Target, uracil-DNA glycosylase: MVCKWYELCPIKKFTDEGLLESRWVEEYCKKKDGYKRCERYRLEEKGVYHSDYMLPDGKIDENLKISAGRGI

Starting antibody Fv (heavy chain H: and light chain L:, each numbered sequentially): VH: EVQLVESGGGVVQPGRSLRLSCAASGFTFSKKYMHWVRQAPGKGPEWVAVIRDNPRFSHSADSVKGRFTISRDNSFNTLYLQMNSLGPEDTAVYYCARLGPITVGDTVYAGLDFWGQGTLVTVSS VL: QSVLTQPPSVSGAPGQRVTISCTGSSSIDDDDDDFHWYQQLPGRAPKLLIFDVNKRPSGVPDRFSGSKSGTSASLAITGLQTEDEAYYYCQSWDNSLSGQVFGGGTKVTVL

The two are predicted to dock like this:
């Protein structure tokens, strides 16, 4: 099953924009039951704030934050 | 008290556009995911679109994708639906609804926990 | 949509128990507690009645209860009262549509 938050997820958006490698979507978001290993999914289901730049493994990608946040 | 008040509905000809608004009060609008849901006469509800608290992220039903755009202004506590290329199949009452992470302790609950009164859109020639 | 199928109507006398089925297709997400129920009184907006399969919001009487089996859900109303006459809609997530889906609704008639 694909993650139900996928279409709202920053990981999808940054991947579509070419700012993030596709392996995150492939391994977590679109792989059967991959979302169960995703820290973003775990926090989203609990309504706990998490950075839009946090990767599925729970680590914040500061280079992604700079690249995606330019012009703010 | 939580309130959601839709406006902007009316009678329009096929091919025309309308912009719906939803004024929110009584909760921290900027922290809630918001939805549009429509209900054609005599039918069940149909989900239309969702937007995150961060307005950069939104998702729409395939039936309206490319024609409808959900947006929000968190400084004015207002949700919007821009509806282009309207056809008779878009005739419905349009509701804005709040996705309820209802926090009880640290537990999050899902569901559309509050709905506005709706605004009627009629597409007729 | 036929993704969530509800009977068009059910009826019961005051004080009786009625149940409303919500039969989901194989595309309905069955891993999460993503079933919700809404009550819609005539001329009114839907109101959240049951969320996460079996939980009641504040103000909903305990005579309303929900359950789930696989991709299907059920709403039970015990001690049926005249004010329960309304339309009831189930809602869940559909993986193939990548979106929320509602059932077509069930009219509860109190005899």
């Amino acid at each position: 099953m694909v993650c139900k938050w996928y279409e709202l997820c920053p990981i999808k958006k940054f991947t579509d924009e070419g700012l993030l490698e596709s392996r995150w979507v492939e391994e977590y978001c679109k792989k059967k039951d991959g979302y169960k290993r995703c820290e973003r999914y775990r926090l989203e289901e609990k309504g706990v704030y998490h950075s839009d730049y946090m990767l599925p493994d729970g680590k914040i990608d500061e280079n992604l934050k700079i690249s995606a946040g330019r012009g703010i | 008290e939580v309130q959601l008040v839709e406006s902007g509905g009316g009678v329009v000809q096929p091919g025309r556009s309308l912009r719906l608004s939803c004024a929110a009060s009584g909760f921290t609008f900027s922290k809630k995911y918001m939805h549009w849901v429509r209900q054609a006469p005599g039918k069940g509800p149909e989900w239309v679109a969702v937007i995150r608290d961060n307005p950069r992220f939104s998702h729409s039903a395939d039936s309206v994708k490319g024609r409808f755009t959900i947006s929000r202004d968190n400084s004015f506590n207002t949700l919007y639906l821009q509806m282009n290329s309207l056809g008779p199949e878009d005739t419905a009452v349009y509701y804005c609804a709040r996705l309820g992470p209802i926090t009880v302790g640290d537990t999050v609950y899902a569901g559309l926990d509050f709905w506005g009164q709706g605004t009627l859109v009629t597409v007729s020639s | 949509q036929s993704v969530l199928t509800q009977p068009p109507s059910v009826s019961g006398a005051p004080g009786q128990r009625v149940t409303i089925s919500c039969t989901g297709s194989s595309s309905i997400d069955d891993d999460d507690d993503d079933f919700h129920w809404y009550q819609q009184l005539p001329g009114r907006a839907p109101k959240l009645l049951i969320f996460d399969v079996n939980k009641r919001p504040s103000g909903v009487p305990d005579r309303f209860s929900g359950s789930k089996s696989g991709t299907s859900a059920s709403l039970a109303i015990t001690g049926l009262q005249t004010e329960d006459e309304a339309y009831y809609y189930c809602q869940s997530w559909d993986n193939s549509l990548s979106g929320q889906v509602f059932g077509g609704g069930t009219k509860v008639t109190v005899l």

All structures and binding changes here are computed predictions, not experimental observations.

## H:F57I

What happens with H:F57I in CDR-H2?

Prediction: The mutation is expected to hurt, and the starting design remains the reference. H:Phe57 rests against Leu8, Cys9, Pro10 and Lys13 (unprefixed residues are the target's). Isoleucine may be too small to cover this patch, but the variant cannot be placed reliably, so its contacts are unknown.

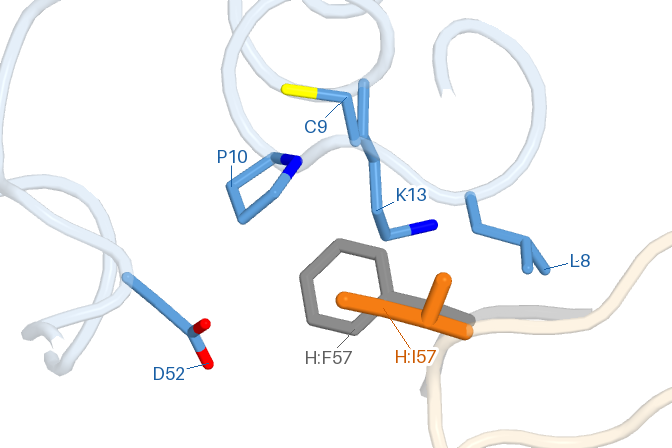
H:F57I overlaid on the reference pose near Leu8, Pro10 and Lys13, with the old side chain gray, the new one orange and target residues blue. In every panel, a dashed line is a polar contact in that particular model; the description keeps to bonds found in a majority of the models.

## H:V108I

How does H:V108I in CDR-H3 fare?

Prediction: Predicted affinity is about the same, so valine stays. It lies against Lys46 and Gly47, while isoleucine meets only Lys46. The extra carbon apparently finds nothing useful to fill.

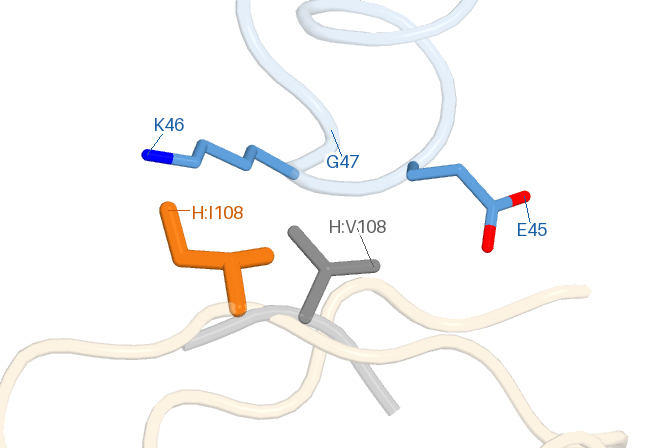
H:V108I beside target Glu45, Lys46 and Gly47.

## H:N54S and H:L99F

What about H:N54S in CDR-H2 with H:L99F in CDR-H3?

Prediction: The pair is computed to be favorable and becomes the reference. Serine keeps asparagine's hydrogen bond to Asp52, and phenylalanine packs against Trp5, which leucine only grazed. H:Arg52 gains Pro10 and a salt bridge to Glu44, although H:Phe57 loses Leu8 and Cys9. Better aromatic packing may contribute, but neither mutation is tested alone.

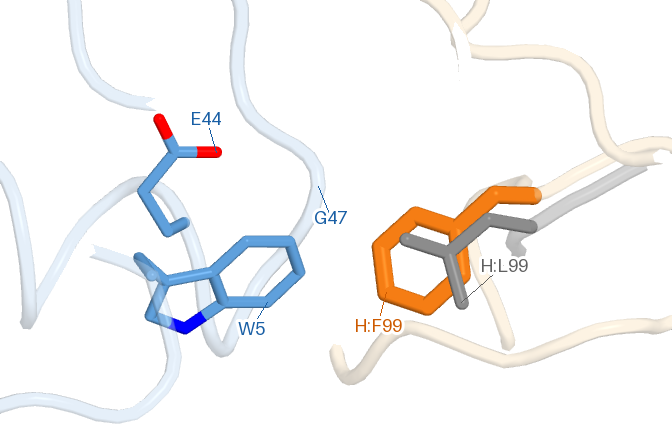
H:L99F near target Trp5, Glu44 and Gly47, with the old binder overlaid on the new pose.

## H:S58W and H:F99I

What follows from H:S58W in CDR-H2 plus H:F99I?

Prediction: This variant is expected to be a weaker binder and is dropped. Tryptophan, like serine, only brushes Glu7 and Leu8, while H:Ile99 gives up the packing on Trp5. Losing the ring is a plausible cause, though the added bulk at H:58 could also matter.

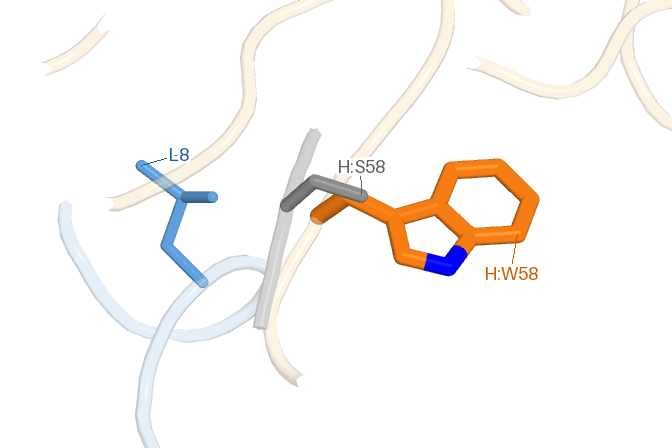
H:S58W beside target Leu8.

## H:H59Y

How does H:H59Y in CDR-H2 compare?

Prediction: Little change in binding is expected, and histidine stays. Tyrosine keeps the contact with Glu7 but loses Leu8, while L:Asp32 forms a salt bridge with Lys4. These shifts may offset each other.

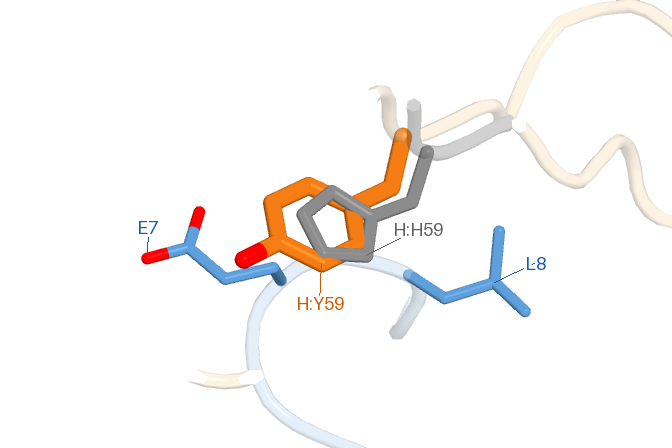
H:H59Y beside target Glu7 and Leu8.

## H:Y33R

What does H:Y33R in CDR-H1 do?

Prediction: Predicted affinity rises, making this the new reference. Tyrosine packs against Trp5, Leu8 and Glu44 and hydrogen-bonds to Glu44. Arginine keeps Trp5 and forms a salt bridge with Glu44, so pairing with that carboxylate probably outweighs the lost packing. H:Phe99 also trades Trp5 for Gly47.

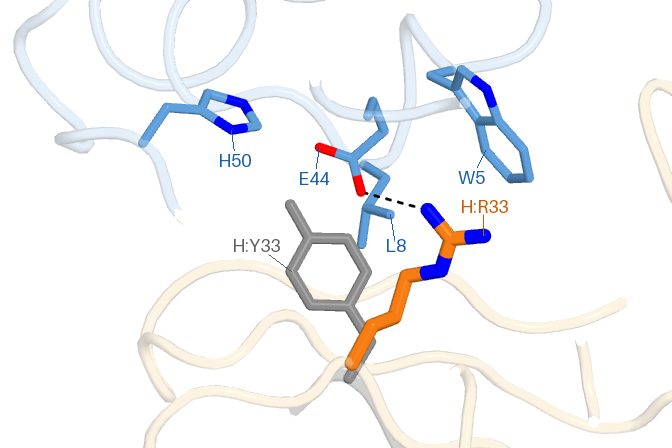
H:Y33R among target Trp5, Leu8, Glu44 and His50.

## H:R52L and H:Y109S

And H:R52L in CDR-H2 with H:Y109S in CDR-H3?

Prediction: Together they are computed to be unfavorable and are not kept. Leucine preserves the packing on Leu8 and Pro10 and removes a positive charge near Arg40, but forfeits salt bridges to Glu44 and Asp52. That loss is the likelier cause, since H:Tyr109 has no stable target contact and serine only skims Glu45 and Lys46.

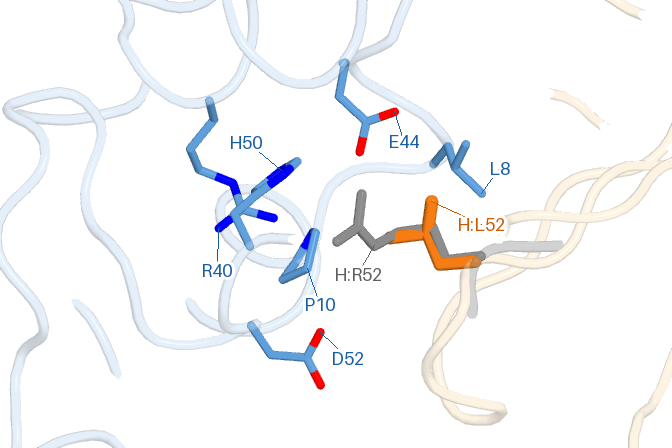
H:R52L near target Leu8, Pro10, Arg40, Glu44 and Asp52.

## H:R56E and L:D32N

What comes of H:R56E in CDR-H2 with L:D32N in CDR-L1?

Prediction: The combination is expected to help and takes over as the reference. H:56 exchanges a salt bridge with Glu17 for one with Arg70, and adds a backbone hydrogen bond to Lys13. The hydrogen bond from L:32 moves from Tyr41 to Tyr35. H:Arg33 and H:Arg52 also gain hydrogen bonds to the backbones of Glu44 and His50, respectively. An acid may suit the neighborhood of Lys13 and Arg70, but the two mutations' effects cannot be separated.

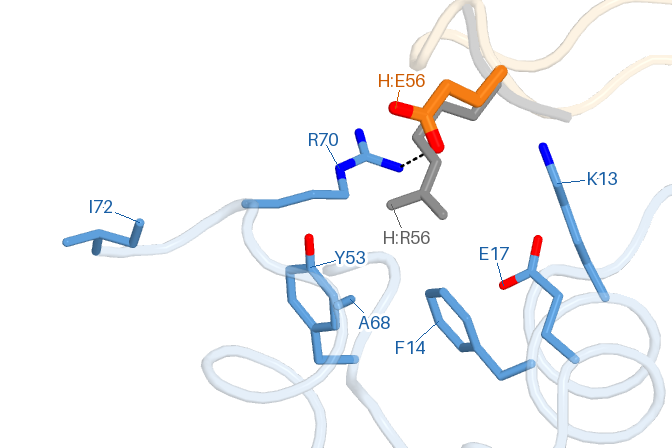
H:R56E near target Lys13, Glu17 and Arg70.

## H:G111A

What is the effect of H:G111A in CDR-H3?

Prediction: The mutation is computed to be roughly neutral, and glycine stays. Neither residue makes lasting contact with the target, and the loop seems to tolerate the added methyl group.

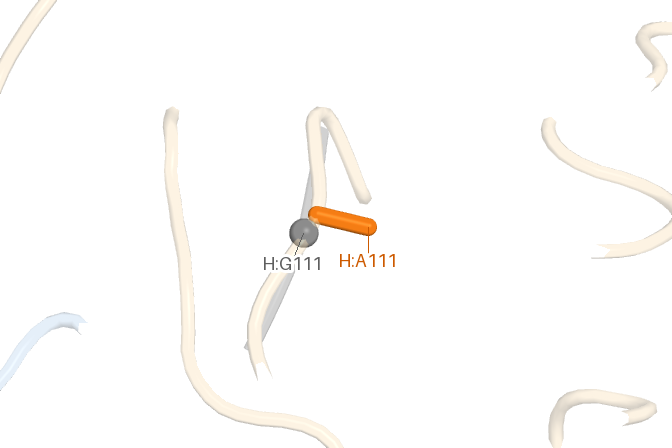
H:G111A, with no target residue close enough to draw.

## H:S54N and H:F99Y

How do H:S54N and H:F99Y fare together?

Prediction: Predicted affinity falls sharply, so the reference stands. The restored asparagine still hydrogen-bonds to Asp52. Tyrosine sits against Trp5, whereas phenylalanine in this reference lies against Glu45 and Gly47. H:Arg33 loses its packing and backbone hydrogen bond with Glu44, and H:Arg52 leaves Pro10. The added hydroxyl may unsettle this region, though asparagine could share responsibility.

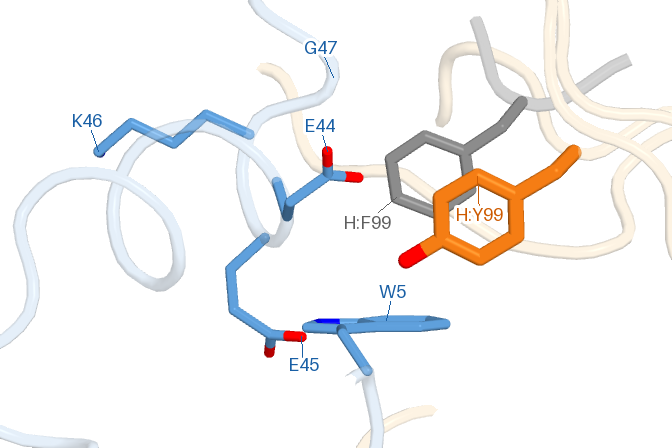
H:F99Y near target Trp5, Glu44, Glu45 and Gly47.

## H:R33Y and L:D34Y

What if H:R33Y is combined with L:D34Y in CDR-L1?

Prediction: The variant is expected to be a much weaker binder and is set aside. H:Tyr33 regains Leu8 and hydrogen-bonds to Glu44, but lacks arginine's salt bridge and backbone bond there. L:Tyr34 only grazes Lys4, which aspartate held in a salt bridge, and H:Arg52 loses its hydrogen bonds to His50. The result fits the earlier preference for H:Arg33, without showing what each mutation costs.

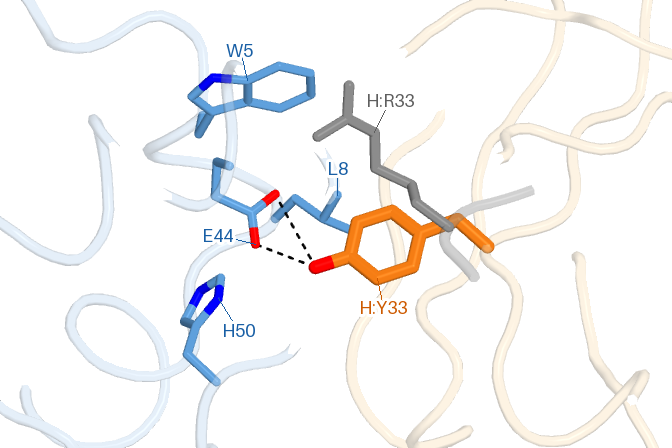
H:R33Y among target Trp5, Leu8, Glu44 and His50.

## H:D53G and H:G111A

What does H:D53G in CDR-H2 do alongside H:G111A?

Prediction: Predicted affinity barely moves, and neither is kept. Glycine loses aspartate's packing on Tyr49, and H:Ala111 again stays clear of the target. Elsewhere, gains at Lys46 and Trp5 accompany losses at Glu45 and Tyr35. Since H:G111A alone changes little, the Tyr49 contact appears dispensable.

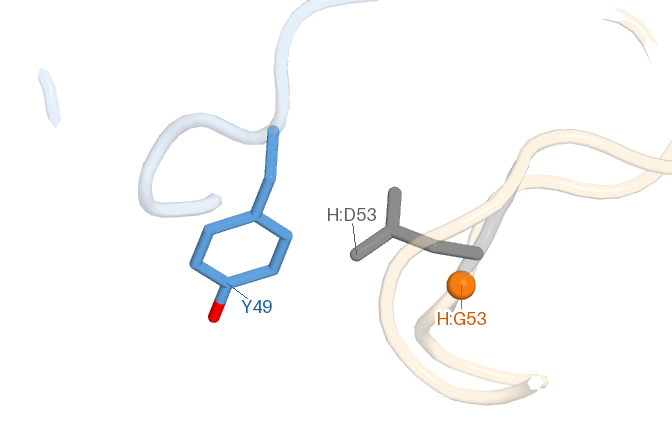
H:D53G beside target Tyr49.

## H:I51Q and L:N32F

How about H:I51Q in CDR-H2 with L:N32F?

Prediction: The pair is expected to hurt greatly and is discarded. H:Ile51 only brushes Leu8, while L:Asn32 makes a hydrogen bond to Tyr35 that a phenylalanine side chain cannot. Glutamine might also disturb the loop's hydrophobic support. With no dependable model of this complex, both explanations are tentative.

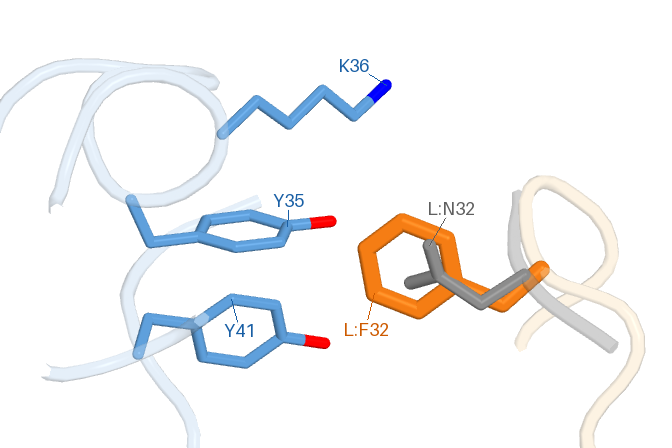
L:N32F overlaid on the reference pose near target Tyr35, Lys36 and Tyr41.

## H:D53E and L:Q100I

What results from H:D53E with L:Q100I in CDR-L3?

Prediction: Predicted affinity falls, leaving the reference in place. Glutamate still packs against Tyr49, and isoleucine loses only glutamine's faint contact with Trp5. These direct contacts explain little. The cost may be indirect, as H:Arg52 loses its hydrogen bonds to His50 and H:Arg33 its packing on Glu44.

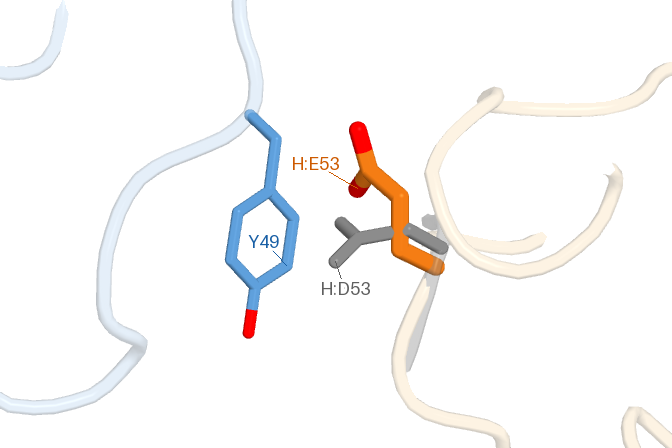
H:D53E beside target Tyr49.

## H:F57G and L:D29G

What happens with H:F57G and L:D29G, the latter in CDR-L1?

Prediction: This variant is computed to be strongly unfavorable and is not adopted. H:Phe57 covers Pro10, Lys13, Phe14 and Asp52, whereas glycine scarcely reaches Leu8. L:Gly29 loses aspartate's contact with Met1. The binder shifts on the target, breaking the salt bridge between H:Arg52 and Glu44. Together with H:F57I, this suggests the ring is an anchor, although L:D29G may add to the loss.

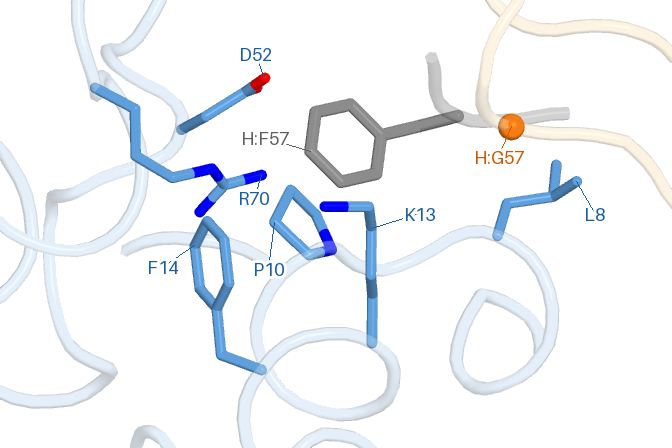
H:F57G near target Pro10, Lys13, Phe14 and Asp52.

## The final design

The best design overall carries H:Y33R, H:N54S, H:R56E, H:L99F and L:D32N. It is expected to be a much stronger binder than the starting design, and its interface is modelled with confidence.

Final sequence: VH: EVQLVESGGGVVQPGRSLRLSCAASGFTFSKKRMHWVRQAPGKGPEWVAVIRDSPEFSHSADSVKGRFTISRDNSFNTLYLQMNSLGPEDTAVYYCARFGPITVGDTVYAGLDFWGQGTLVTVSS VL: QSVLTQPPSVSGAPGQRVTISCTGSSSIDDDNDDFHWYQQLPGRAPKLLIFDVNKRPSGVPDRFSGSKSGTSASLAITGLQTEDEAYYYCQSWDNSLSGQVFGGGTKVTVL

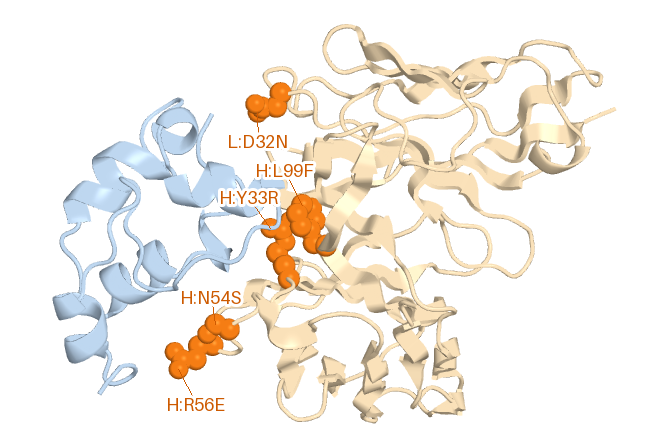
The final complex, with the target pale blue, the binder pale orange and side chains that differ from the start as orange spheres.

## What the predictions favor

The clearest preferences, each supported by a single mutation, are arginine at H:33 to pair with Glu44 and phenylalanine at H:57 to cover the patch around Pro10 and Lys13.

Paired mutations suggest the rest. The predictions favor arginine at H:52 for Glu44, Asp52 and His50, and phenylalanine at H:99 beside Glu45 and Gly47. They also favor serine at H:54 to hydrogen-bond with Asp52, an acid at H:56 facing Arg70, asparagine at L:32 for Tyr35 and an acid at L:34 for Lys4.

Small changes at H:59, H:108 and H:111, or glycine at H:53, make little predicted difference. The predictions argue against shrinking H:Phe57 and, less certainly, against isoleucine or tyrosine at H:99, aromatic rings at L:32 or L:34, and changes that disrupt the arginine network around Glu44 and His50.